Q: What surface of the target does the binder cover?

A: A mostly helical face of cytochrome c from Pseudomonadaceae, where aromatic and small nonpolar side chains lie among polar ones. The binder, a 63-residue miniprotein, lays two helices across it. Every structure and outcome here is a computed prediction, not a laboratory measurement.

Q: The target sequence is: MTGVATAVLLLSTAAQAQLKPEEMVETRQAGYQFMSWNMGKIKAQVVDGEESYDQAKVAAAANAIAAIANSGMGSLYSPDTTTAQLGDKTRLKPEFFQNLDEAGRIGREFNTAANQLAKVAAEGDQAAIKKAFGDVGGSCKSCHDKFRAE

The starting binder is: DDDEDAATAALRKHAEYSVRQPGADPDRLRRLRDIFDSLDDDDEENRAARRRLIEAIREIESS

Modelled complex:
Amino acid sequence: MTGVATAVLLLSTAAQAQLKPEEMVETRQAGYQFMSWNMGKIKAQVVDGEESYDQAKVAAAANAIAAIANSGMGSLYSPDTTTAQLGDKTRLKPEFFQNLDEAGRIGREFNTAANQLAKVAAEGDQAAIKKAFGDVGGSCKSCHDKFRAE
Amino acid sequence: DDDEDAATAALRKHAEYSVRQPGADPDRLRRLRDIFDSLDDDDEENRAARRRLIEAIREIESS
């Protein structure tokens, strides 16, 4: 009986640490929303030239994107978090979990690109920043094209 | 700024999950903490989220 009670307490602790499917979706969307906002700041200064270039601000935005990319975003994906289970609360297609090798490759490409963007932003080479920005955007598009529902 | 307010609310939500994960990596939490250090708008919700990150890092490294 003591072992069963201990297992119940451990399950309660594990359940408290684990997000519900809807919470997983909200948390990953929040991460992407923050990254997208920072991508917009870099785009305005380096890609479009709509704002004056400020190396410190561009580097801060790039560091923020990399920090989210490296925060364990993969743990926010489970089969219960697709359109099959949650309908329109998510745009993630069930095919994501049928193609984990490809999903994993795209995720690693995104993380590599985000880390490179932070590196070149710290160095201040605007041409390198523009290229790295494009690589981040390209990996986002690759994931969206394959795994995001309309 | 509504866009900045929405973005920082999103950051706080993301950080809350990261703090609550068992076995969270303190280096990842430090990187999230540093984002809050760089924000121009230093309202109480951002300060509280930053404090929770600091507390989580301290607890992990002291155990």

Is E to R at position 4 predicted to improve on this binder?

A: No, it is roughly equal. Either residue, in the binder's first helix, rests against target W37. Arginine also brings a positive charge near target K41, at no evident cost. E4 stays.

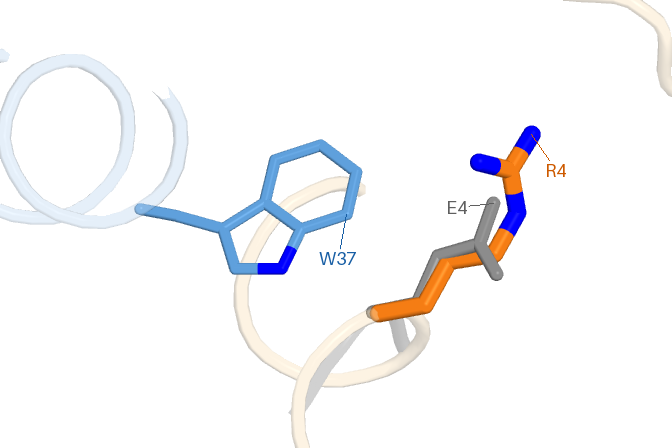
E to R at position 4 beside target W37, with the old side chain gray, the new one orange and target residues blue. Only one of the repeated predictions is pictured each time, with dashes for its possible hydrogen bonds; the text counts only contacts that most of the models share.

Q: Does R to H at position 31 undermine the predicted binding?

A: No, it keeps pace. This second-helix residue still touches target A67 and now reaches N70 too, without apparent benefit. R31 stays.

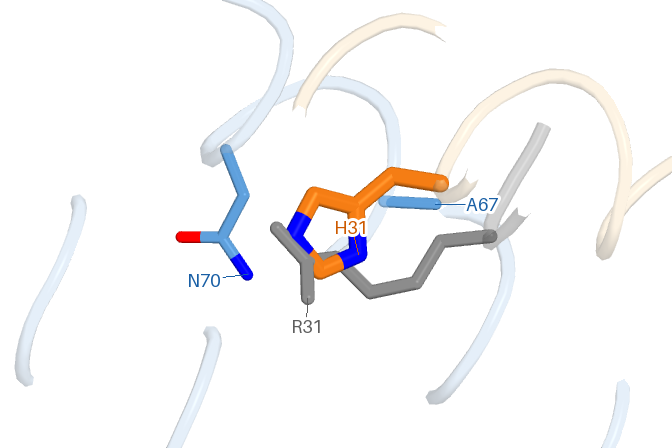
R to H at position 31, with target A67 and N70.

Q: Is E to A at position 4 a predicted improvement or a regression?

A: Neither; it performs on par. Alanine still meets target W37, which suggests that neither length nor charge matters much here. The starting design stands.

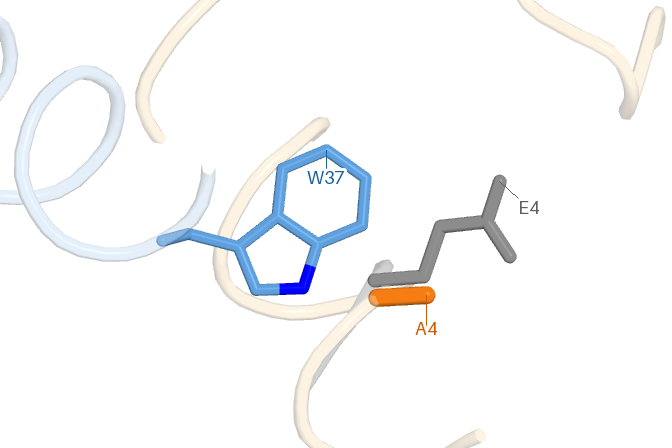
E to A at position 4, with target W37.

Q: Good or bad for predicted binding: D to S at position 5?

A: Neither. Both side chains, on the first helix, lack a consistent contact with the target, and D5 stays.

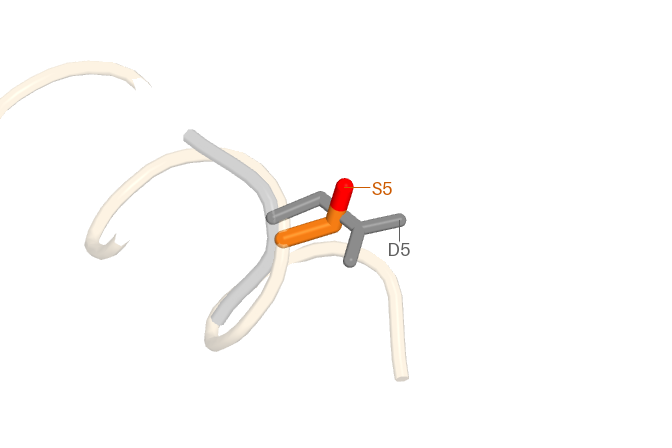
D to S at position 5, with no target residue near enough to draw.

Q: Is L to M at position 11 expected to be an improvement?

A: No, a large step backward. Leucine, on the first helix, lies against target F34. Methionine keeps that contact and adds target I68, so the contacts alone don't explain the drop. Leucine's branched, less flexible shape may fit better, and it stays.

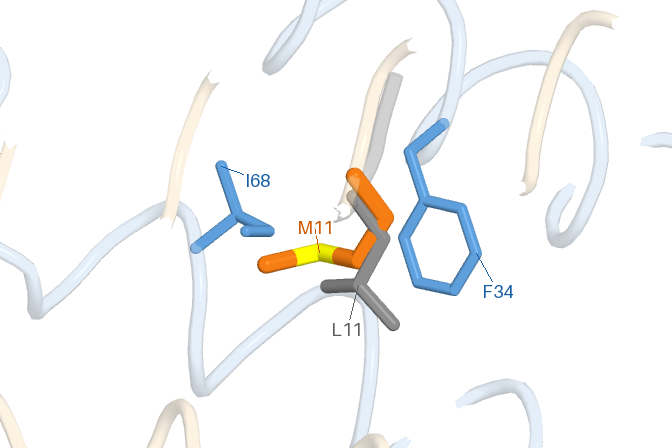
L to M at position 11, with target F34 and I68.

Q: Does I to V at position 35 undermine the modelled interface?

A: No, it builds on it, giving the best design so far. From the second helix, isoleucine touches target F34, A64, A67 and I68, while valine keeps only F34 and A64. The smaller side chain may let the helix settle more comfortably. Binder P22 loses target A17, but that also happens in neutral rounds.

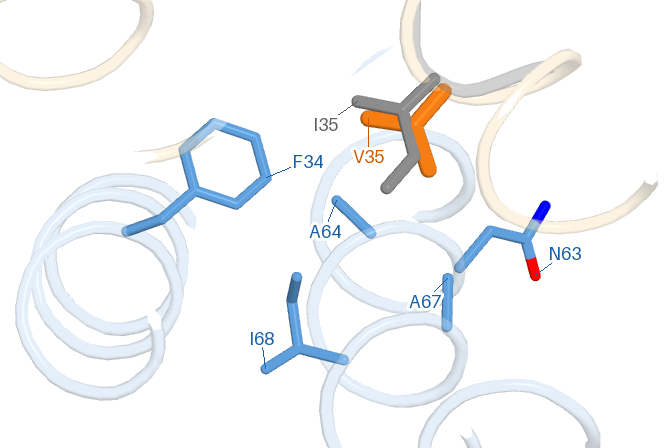
I to V at position 35, with target F34, A64, A67 and I68.

Q: With V35 in place, is R to N at position 28 a predicted improvement or a regression?

A: A regression. In the second helix, arginine hydrogen-bonds to the backbone of target N70 and leans on N70 and S71. Asparagine bonds to the backbones of both A67 and N70 but gives up S71. The added bond apparently doesn't make up for losing arginine's reach or charge, and R28 stays.

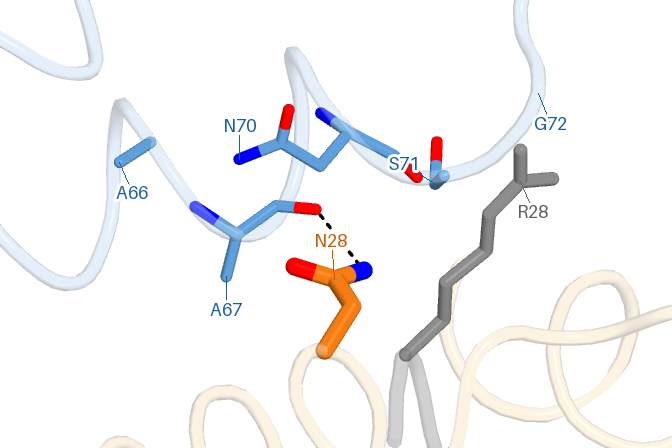
R to N at position 28, with target A67, N70 and S71.

Q: Good or bad for computed binding: V to L at position 35?

A: Very bad. Leucine touches target A64, A67 and I68 but loses F34, which valine and isoleucine both reach. Their branching close to the backbone probably directs a methyl group toward that ring. V35 stays.

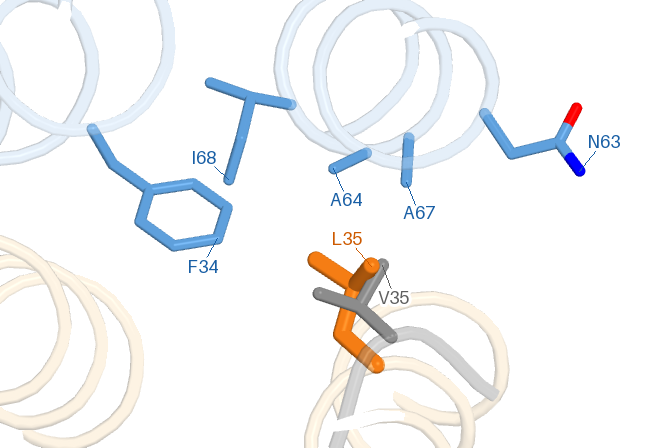
V to L at position 35, with target F34, A64, A67 and I68.

Q: Is S to L at position 18 predicted to beat the best design so far?

A: Yes, it is an improvement and is carried forward. Serine, on the first helix, only grazes target S71. Leucine settles against T27, S71 and L76, probably filling spare room with nonpolar surface. Binder H14 also gains target A30, while binder R31 loses target N70.

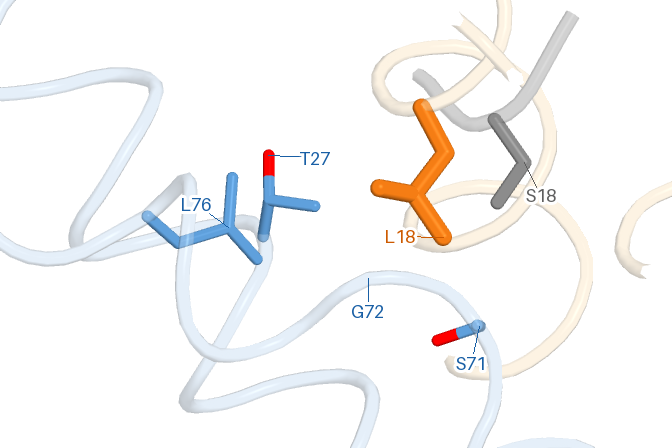
S to L at position 18, with target T27, S71 and L76.

Q: Does A to E at position 7 undermine what this design is predicted to do well?

A: Yes, it does. Alanine, on the first helix, sits against target W37. Glutamate keeps that contact and hydrogen-bonds to target Q33, but its size or charge may cost more than the bond returns. A7 stays.

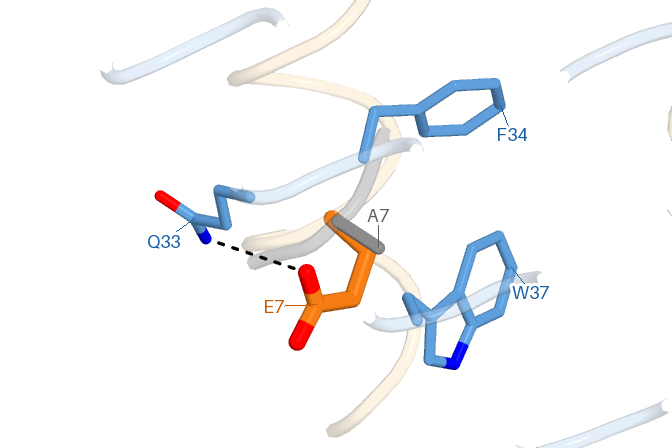
A to E at position 7, with target Q33, F34 and W37.

Q: Taken together, are A to N at position 6 and S to M at position 38 a predicted improvement or a regression?

A: A large regression. Originally binder A6 just brushes target Q33, and binder S38 target A60. The variant cannot be placed reliably on the target, so its contacts are unknown and neither replacement can be singled out. Both are dropped.

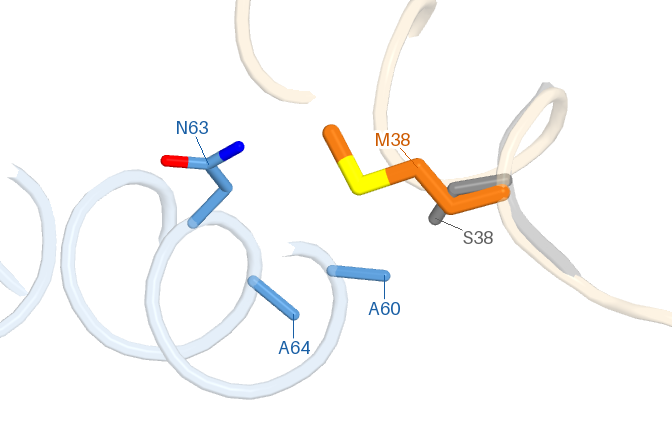
S to M at position 38, with target A60, N63 and A64.

Q: Good or bad for predicted binding: R to F at position 28?

A: Bad. Phenylalanine covers target N70, S71 and G72 but cannot make arginine's hydrogen bond to the N70 backbone, and binder L32 loses target S71. Since asparagine also falls short, the site seems to favor length and hydrogen bonding together. R28 stays.

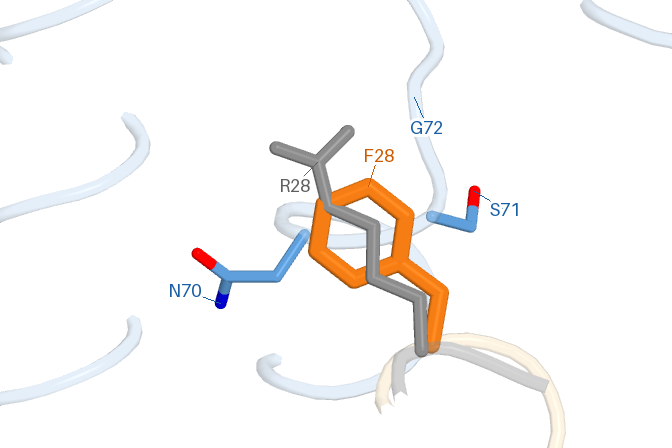
R to F at position 28, with target N70, S71 and G72.

Q: Is A to V at position 7, with L to E at position 11, expected to be an improvement?

A: No, a large step backward, and neither is kept. The original residues meet target W37 and F34 respectively, while the variant finds no dependable binding position. A charge against F34 is a plausible cause, but this round doesn't separate the replacements.

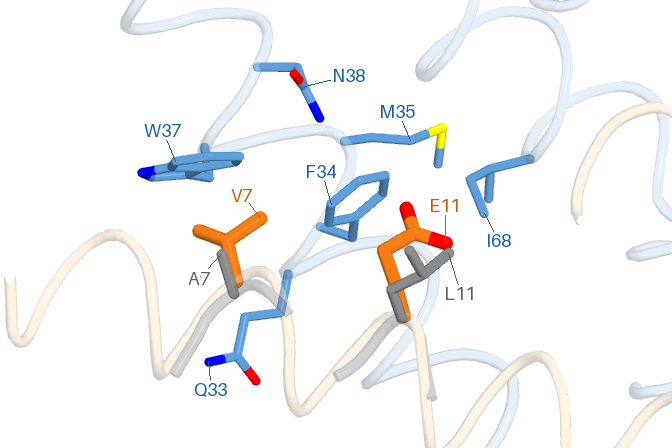
A to V at position 7 and L to E at position 11, laid onto the earlier design's pose, with target F34, W37 and I68.

Q: Does A to T at position 7 undermine the modelled binding?

A: Yes, severely. Threonine touches target F34 as well as W37, and contacts shift along the helix. Binder K13 gains a salt bridge to target E26, and binder Y17 gains target S75 and L76. However, binder H14 loses target A30, binder L18 loses target L76, and binder R20 loses its salt bridge to target E23. Extra bulk may displace the helix, and A7 stays.

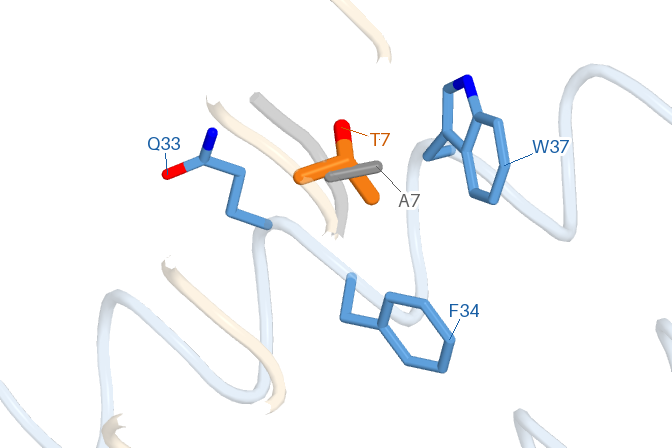
A to T at position 7, with target Q33, F34 and W37.

Q: Are R to K at position 31 and R to L at position 33 together a predicted improvement or a regression?

A: An improvement, and both second-helix replacements are kept. Lysine only skims target A67, where arginine rested, and position 33 has no lasting target contact either way. Binder Y17 gains target E23, binder Q21 loses a hydrogen bond to target S75, and binder R28 stops leaning on target N70 and S71. These changes don't explain the gain, and neither replacement can take sole credit.

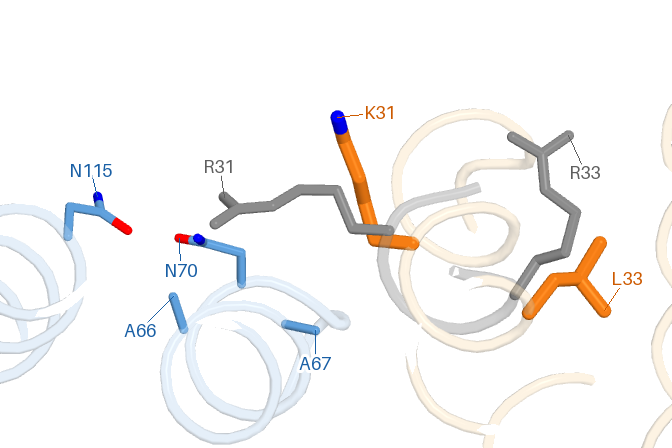
R to K at position 31 and R to L at position 33, with target A66, A67 and N70.

Q: Good or bad for predicted binding: K to Y at position 13?

A: Neither. Lysine, on the first helix, touches target E26 and A30. Tyrosine keeps both, adds T27 and hydrogen-bonds to E26, yet brings no clear gain. K13 stays.

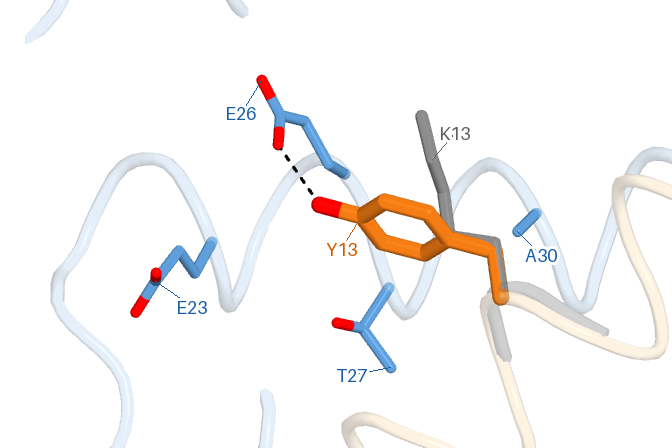
K to Y at position 13, with target E26, T27 and A30.

Q: Which design is best overall?

A: The one carrying L18, K31, L33 and V35, which is predicted to bind far better than the start, with a confidently modelled interface. Its sequence is: DDDEDAATAALRKHAEYLVRQPGADPDRLRKLLDVFDSLDDDDEENRAARRRLIEAIREIESS

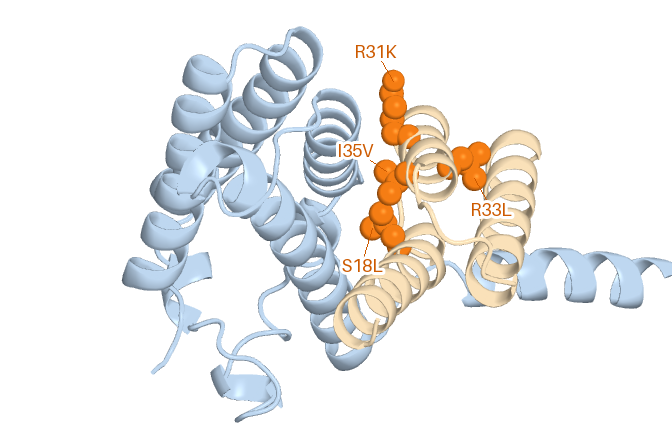
The whole final complex, with the target pale blue, the binder pale orange and side chains that differ from the start as orange spheres.

Q: What does this target want from a binder?

A: The predictions favor closely fitted nonpolar side chains: alanine at position 7 against target W37, leucine at 11 against F34, valine at 35 against F34 and A64, and leucine at 18 against S71 and L76. At position 28 they favor arginine, bonded to the backbone of target N70. K31 and L33 are supported only as a pair.

Binder H14 hydrogen-bonds to target T27 and S71, binder Y17 covers target L19, E23 and T27, and binder R20 pairs with target E23, though no round tests them. Binder positions 4, 5 and 13 tolerate the replacements tried.

The predictions disfavor larger residues at binder position 7, methionine at 11, leucine at 35, and asparagine or phenylalanine at 28. Around the target's aromatic pair, shape appears to matter more than added contacts.